# Designing a minibinder for a Flavobacterium response regulator

How does a small protein cover a greasy patch that has charged groups around its rim? This site on a Flavobacterium response regulator presents leucine, methionine and proline side chains, with hydroxyl groups among them and acidic residues nearby. Burying nonpolar surface is generally favorable, but a polar group that loses its water needs a new partner.

The target sequence is: MNELRPIVLIDDDVDDIDMLIEAYKALPYKNELLTFHDSSEAYHYLTKNTVVPCLIISDMLMPKLTGLELYEKLRAFPGFKEYYIPFVFFSGAPVPPPTMGDNDLIMHYYFEKQCDFGELKKLLDTIIRQHSTVLEQ

The starting design, a helical minibinder of 64 residues, is: MSEEILLFLIQFLIYVMQERGPTKKDLRILIDAIERYVEQSDDTEKVAEFRQIARELREELERQ

Here is the predicted structure of the unmutated complex.
């Protein structure tokens, strides 16, 4: 059996993380879910460990290091960028309007959290299917 | 952190606060982004404007 790469979930809101964990448990994926409440801790983990995630799902508005800043720091880290790990925003903040700048990450990889559990689960499933790197053998 | 990313975060946080009103978390993130921008930018007019905005936001944060 091939080793499955973990999915990383970063969100400073405990209630949001708990709901996302429940939604993930209701989906058929077997990947380990690694969760962080602190974006700096997530950065430290991701730059100091040999485990390579297949997907990073991050909130946008977090104290100290926002999701966009976390993405940019990870992308600039020499050992990390060689793995080309998909990075997606999953946030309670509204989707930025297109006129606010031409940012392909925001335009294609920003998803707004849903209040309804069924819709949240469905959207999470879509994100994982479309944006995770399929583990190569 | 690049100037372009900090300007985007500043604009985005202003947009979010206009859509749902300011929270203490939003204000703290916005103030931090502004302060980091002013530390590295050469645009003297924008820096002066942002310093004034940061002062006003800090006063607002203390009132909450």
């Amino acid at each position: 059996m091939n080793e499955l790469r973990p999915i990383v979930l970063i969100d400073d809101d405990v209630d949001d993380i708990d709901m996302l964990i429940e939604a993930y448990k209701a989906l058929p994926y077997k990947n380990e879910l690694l969760t962080f409440h602190d974006s700096s801790e997530a950065y430290h983990y991701l730059t100091k460990n040999t485990v390579v995630p297949c997907l990073i799902i991050s909130d946008m508005l977090m104290p100290k290091l926002t999701g966009l800043e976390l993405y940019e720091k990870l992308r600039a880290f020499p050992g990390f960028k060689e793995y080309y790990i998909p990075f997606v925003f999953f946030s309670g903040a509204p989707v930025p309007p297109p006129t606010m700048g031409d940012n392909d990450l925001i335009m294609h990889y920003y998803f707004e959290k849903q209040c309804d559990f069924g819709e949240l689960k469905k959207l999470l499933d879509t994100i994982i299917r479309q944006h995770s790197t399929v583990l190569e053998q | 952190m690049s100037e372009e990313i900090l300007l985007f975060l500043i604009q985005f946080l202003i947009y979010v606060m206009q859509e749902r009103g300011p929270t203490k978390k939003d204000l703290r993130i916005l103030i931090d982004a502004i302060e980091r921008y002013v530390e590295q930018s050469d645009d003297t007019e924008k820096v002066a404007e942002f310093r004034q905005i940061a002062r006003e936001l800090r006063e607002e944060l203390e009132r909450q």

The binder's first helix lies across the patch, which includes target L61, L68 and P96, while its second helix reaches target D12, M62 and E69. All structures and changes in binding described here come from a computer model's assessment of predicted interfaces, not from measurement. Each mutant is made from the best design so far and compared with it.

1. What happens when R36I puts a branched hydrocarbon in place of an arginine on the second helix? Computed binding goes down. Binder R36 forms a salt bridge with target E69, which isoleucine cannot do. The mutant has no reliable predicted placement, so the lost charge pair is only a likely cause. The starting design stays.

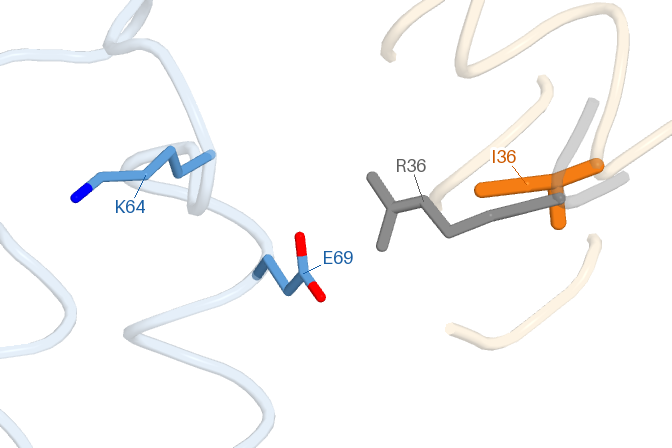
R36I is shown near target K64 and E69, with the old side chain in gray, the new one in orange and target residues in blue. Each close-up shows one of several predicted models, with close polar atoms joined by dashes; the text follows the consensus of the predictions, so the two can differ.

2. How does the design respond to K25A, which trims a lysine on the same helix to a methyl group? It is predicted to bind far more weakly. Binder K25 pairs with target D12 and donates a hydrogen bond to the backbone of target L61. Alanine can do neither, which may be why no convincing complex emerges. The lysine is kept.

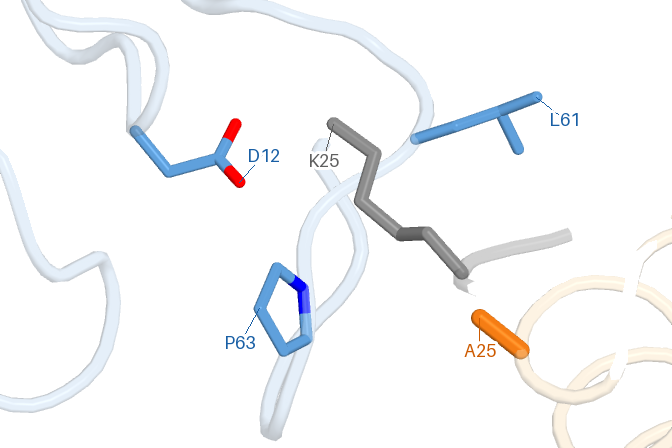
K25A is shown with target D12, L61 and P63.

3. What does L13E do by bringing a carboxylate to the first helix? Computed binding drops sharply, and the mutation is discarded. Binder L13 rests against target L61. Where the glutamate would settle is uncertain, but pressing a charge against a leucine plausibly strips away its water without offering anything in return.

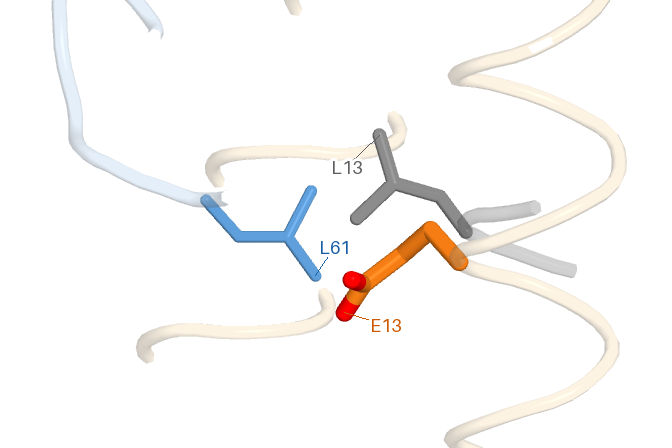
L13E is shown beside target L61.

4. One turn along, how does the larger, aromatic side chain of V16F fare? This mutant is expected to bind much more weakly. Binder V16 fits among target L61, A93 and P94. Phenylalanine is also hydrophobic, so crowding is a reasonable inference, although the mutant cannot be positioned well enough to show a clash. Valine stays.

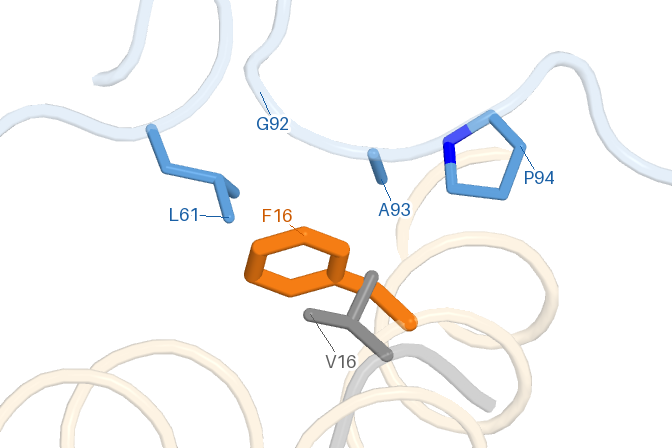
V16F is shown among target L61, G92, A93 and P94.

5. What follows when D26Y exchanges an acid on the second helix for an aromatic ring? Computed binding goes up. The aspartate only grazes target L61, whereas the tyrosine lies against it, probably a better match for that nonpolar surface. Binder R20 also gains contact with target P94 and a salt bridge to target E112, which may contribute. D26Y is carried forward.

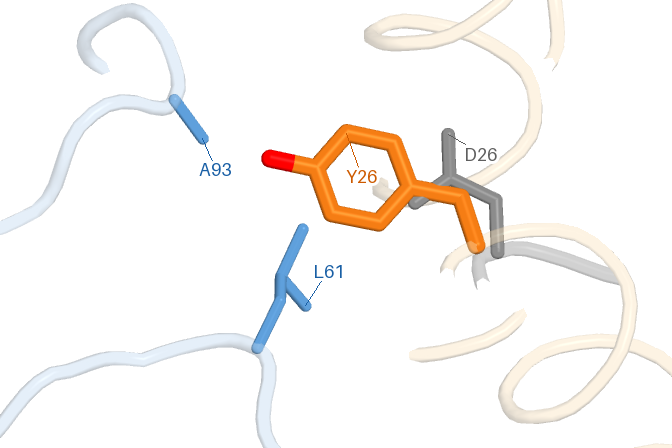
D26Y is shown with target L61 and A93.

6. Does it matter that I14L moves the branch point of a side chain on the first helix? Predicted binding is essentially unchanged. Neither residue keeps up any contact with the target, so the swap seems to leave the interface alone. The best design so far retains I14.

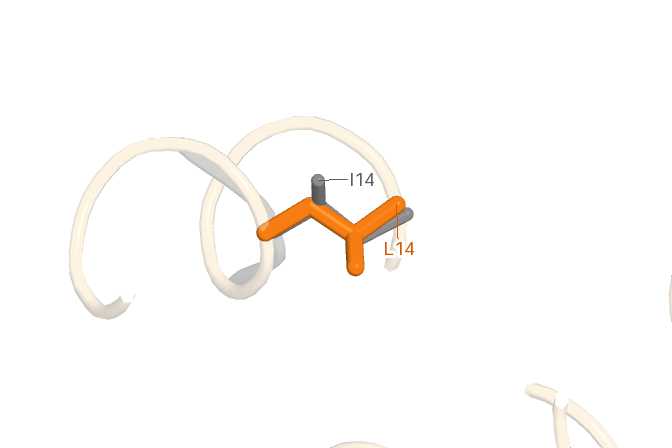
I14L is shown with no target residue close enough to draw.

7. What comes of F12N/R28K, which puts a small amide on the first helix and swaps positive residues on the second? Computed binding falls steeply, and neither mutation is kept. Binder F12 nestles against target M60, L61, A93, P96 and M100, while binder R28 has no lasting target contact. Losing the ring's packing may hurt in this setting, but the mutant's placement is uncertain and the pair does not separate the two effects.

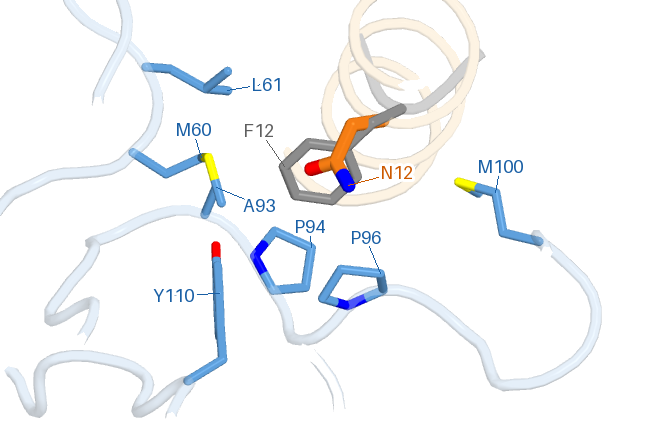
F12N is shown with the mutant laid onto the earlier design's pose, among target M60, L61, A93, P96, M100 and Y110.

8. How does Y15E/K25Y perform, replacing a tyrosine with an acid on the first helix and a lysine with a tyrosine on the second? The prediction is for far weaker binding. Binder Y15 covers target P94, P97 and M100, and binder K25 engages target D12 and the L61 backbone. Either loss could matter, and there is no dependable structure to decide between them. Both mutations are dropped.

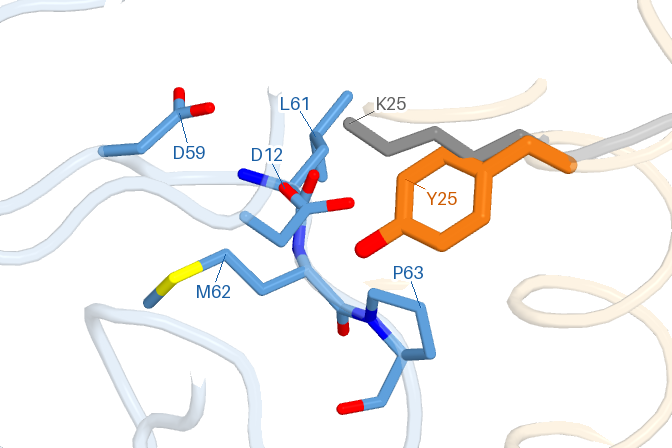
K25Y is shown with the mutant laid onto the earlier design's pose, near target D12, D59, L61, M62 and P63.

9. What does K25Y do alone? Computed binding again goes far down, so this mutation suffices for a large loss and the effect of Y15E remains unknown. No trustworthy arrangement is found, but tyrosine cannot form the salt bridge to target D12. With both a small and a large neutral replacement faring badly, the lysine's charge and reach appear important. Binder K25 remains.

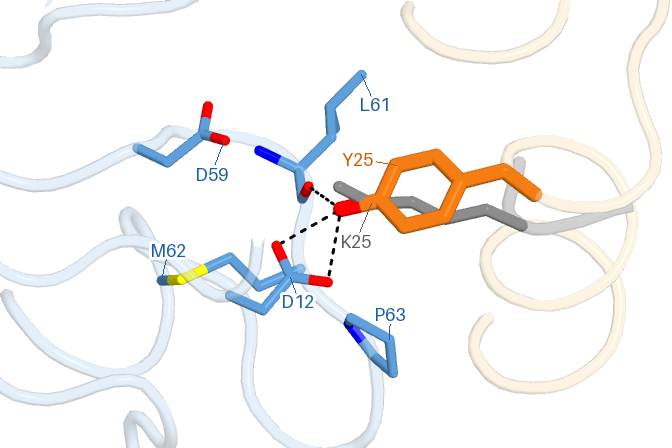
K25Y is shown near target D12, D59, L61, M62 and P63.

10. What is the effect of shortening a side chain early in the first helix with I5A? Computed binding holds about level. Binder I5 leans on target L68 and E72, which alanine scarcely reaches. Meanwhile binder M1 picks up target L68, and binder L9 loses target E69. The isoleucine's packing apparently adds little overall, but with no clear gain the mutation is not adopted.

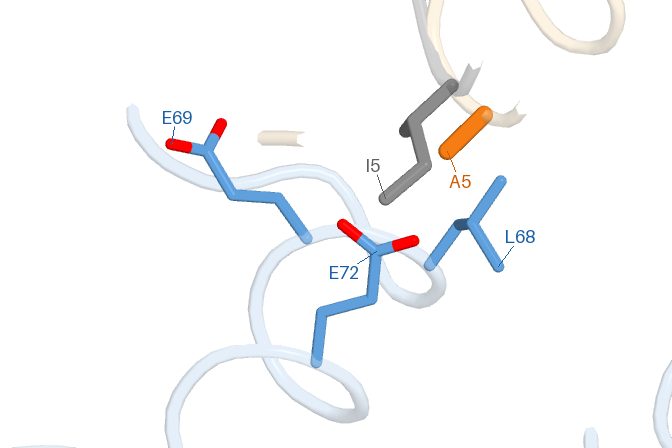
I5A is shown with target L68, E69 and E72.

11. What happens when F12N/L13A shrinks two neighbors in the middle of the first helix? The mutant is predicted to bind more tightly and becomes the best design so far. The broad nonpolar contact of binder F12 gives way to hydrogen bonds from N12 to target S91 and Y110, and both new residues touch target L61. The binder also shifts: its I5 leaves target E72 for P98 and M100, and its F8 trades target M100 and I106 for M60. Since F12N fares badly alongside R28K, the smaller A13 may be what lets the amide reach its partners, though neither mutation is tested alone.

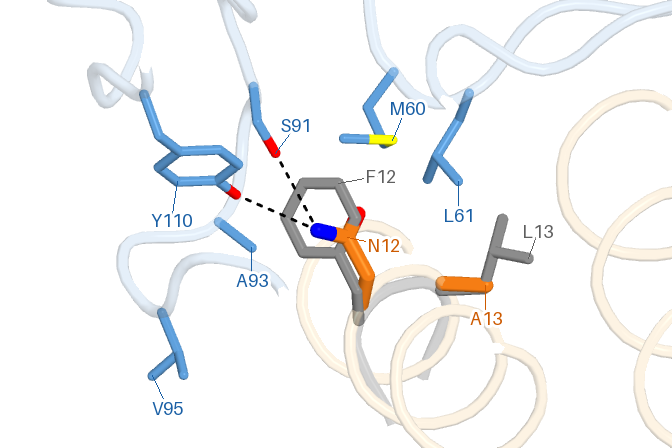
F12N/L13A is shown with the old binder laid onto the new pose, near target M60, L61, S91, A93, V95 and Y110.

12. Does removing an amide from the third helix with Q52A change anything? Modelled binding stays much the same. Neither glutamine nor alanine holds a contact with the target here, consistent with the first two helices supplying the interface. The design keeps Q52.

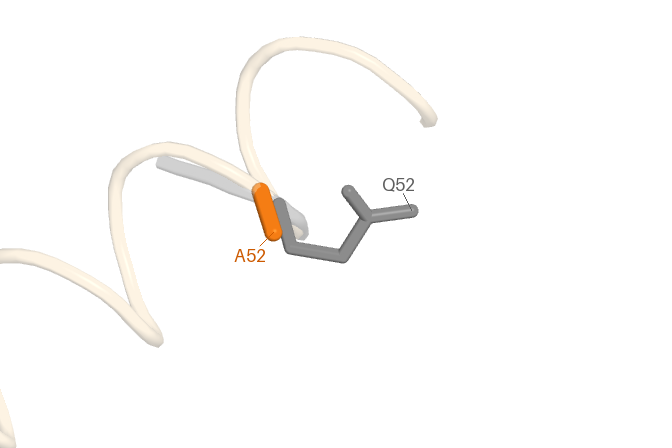
Q52A is shown with no target residue near enough to include.

13. How does the broad indole ring of I5W suit the first helix? Computed binding goes down, and the mutation is set aside. Binder I5 now touches target P98 and M100, and tryptophan adds target L68 and P97. Binder F8 gains target Y110 but loses L68, while binder N12 gains target A93. The indole may compete with F8 for room, so wider contact need not mean a better fit.

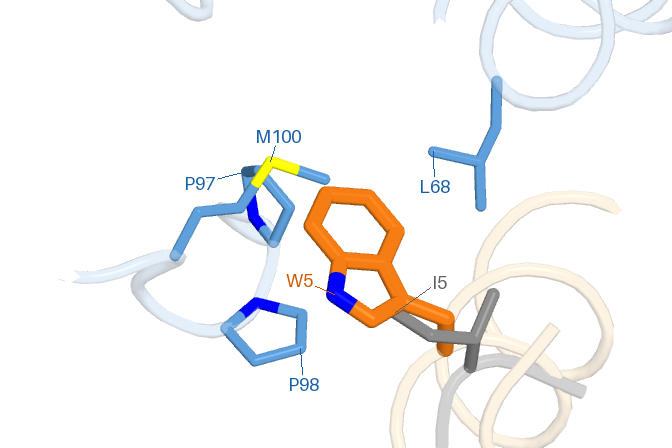
I5W is shown among target L68, P97, P98 and M100.

14. What about a small, polar side chain at the same place, with I5S? Computed binding rises, and the serine is carried forward. It gives up the isoleucine's packing against target P98 and M100 and only brushes target L68 and E72, so the contacts do not explain the gain. Perhaps this edge suits a small, easily hydrated residue. The neutral result for alanine, obtained before the binder shifts, also suggests that bulk is unnecessary.

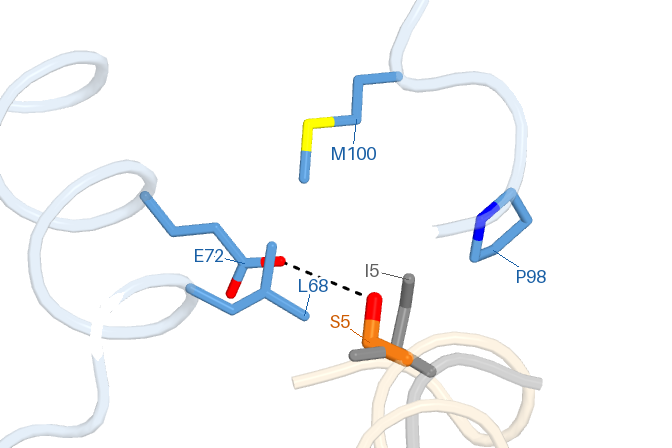
I5S is shown with target L68, E72, P98 and M100.

15. What does one extra methylene do in N12Q, midway along the first helix? The mutant is predicted to bind more weakly. Glutamine preserves the hydrogen bonds to target S91 and Y110 and adds packing against target L61 and Y110. However, binder A13 loses target L61, and binder K25 no longer lies against target D12. The longer amide may satisfy its own partners at its neighbors' expense. Asparagine stays.

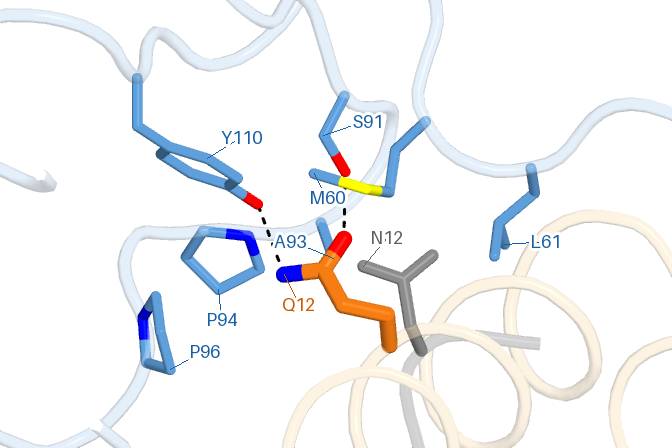
N12Q is shown with target residues including L61, S91 and Y110.

16. How does Y15W, exchanging one aromatic residue for another on the first helix, turn out? Computed binding declines. Binder Y15 now lies along target G92, A93 and P94, while tryptophan meets only A93 and P94. Binder V16 gains target A93, but binder K25 loses its packing against target D12. The larger ring seems to match this loop less well, and tyrosine is retained.

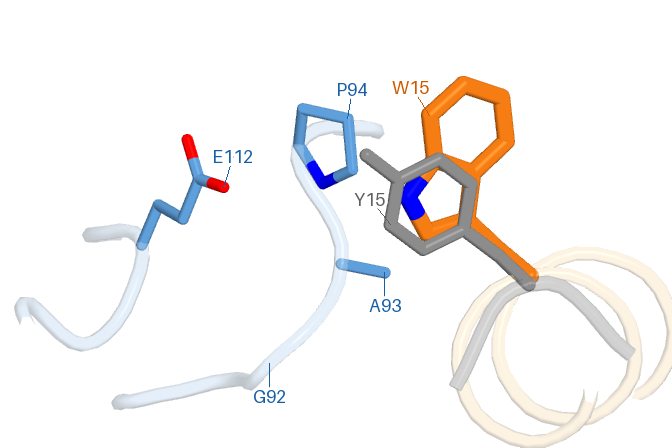
Y15W is shown with target G92, A93, P94 and E112.

17. What results when R20M places a long, uncharged side chain at the end of the first helix? Computed binding goes down by a large margin. Binder R20 now forms salt bridges with target D13 and D16, despite the like charge of target K113 nearby. Methionine finds no stable partner, and binder K25 also loses its packing against target D12. Attraction to the acids probably outweighs repulsion from the lysine. The arginine is kept.

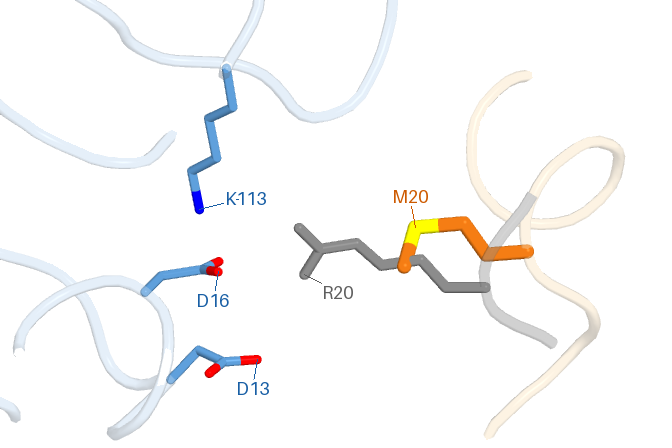
R20M is shown with target D13, D16 and K113.

The best design overall is mutant 14, which carries I5S/F12N/L13A/D26Y. It is predicted to bind far more tightly than the starting design, and its interface is modelled with confidence.

Its sequence is: MSEESLLFLIQNAIYVMQERGPTKKYLRILIDAIERYVEQSDDTEKVAEFRQIARELREELERQ

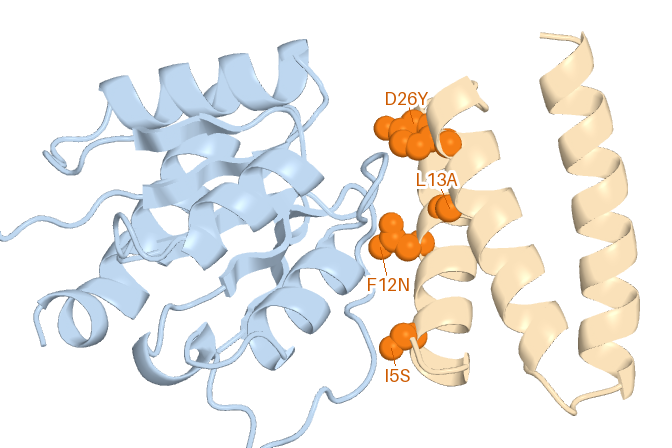
The final complex is shown with the target in pale blue, the binder in pale orange and the side chains that differ from the start as orange spheres.

What, then, does this target want from a binder? The predictions favor nonpolar cover of the right size. Binder F8 and L9 cover target M60 and L68, binder A13, V16, Y26 and I29 gather around target L61, and binder Y15 follows the target loop from G92 to P94. The roles of F8, L9 and I29 rest on modelled contacts alone, since none is mutated. Within this surface, the predictions favor a short amide at binder position 12, paired with alanine at 13, to hydrogen bond with target S91 and Y110.

Around the rim, they favor long, positive side chains: binder R20 for target D13 and D16, binder K25 for target D12, and binder R36 for target E69. Binder position 5 does best with a small serine. The changes to avoid, as far as these predictions go, are neutralizing those positive residues, placing an acid at binder position 13, lengthening the amide at 12, and introducing tryptophan at 5 or 15 or phenylalanine at 16.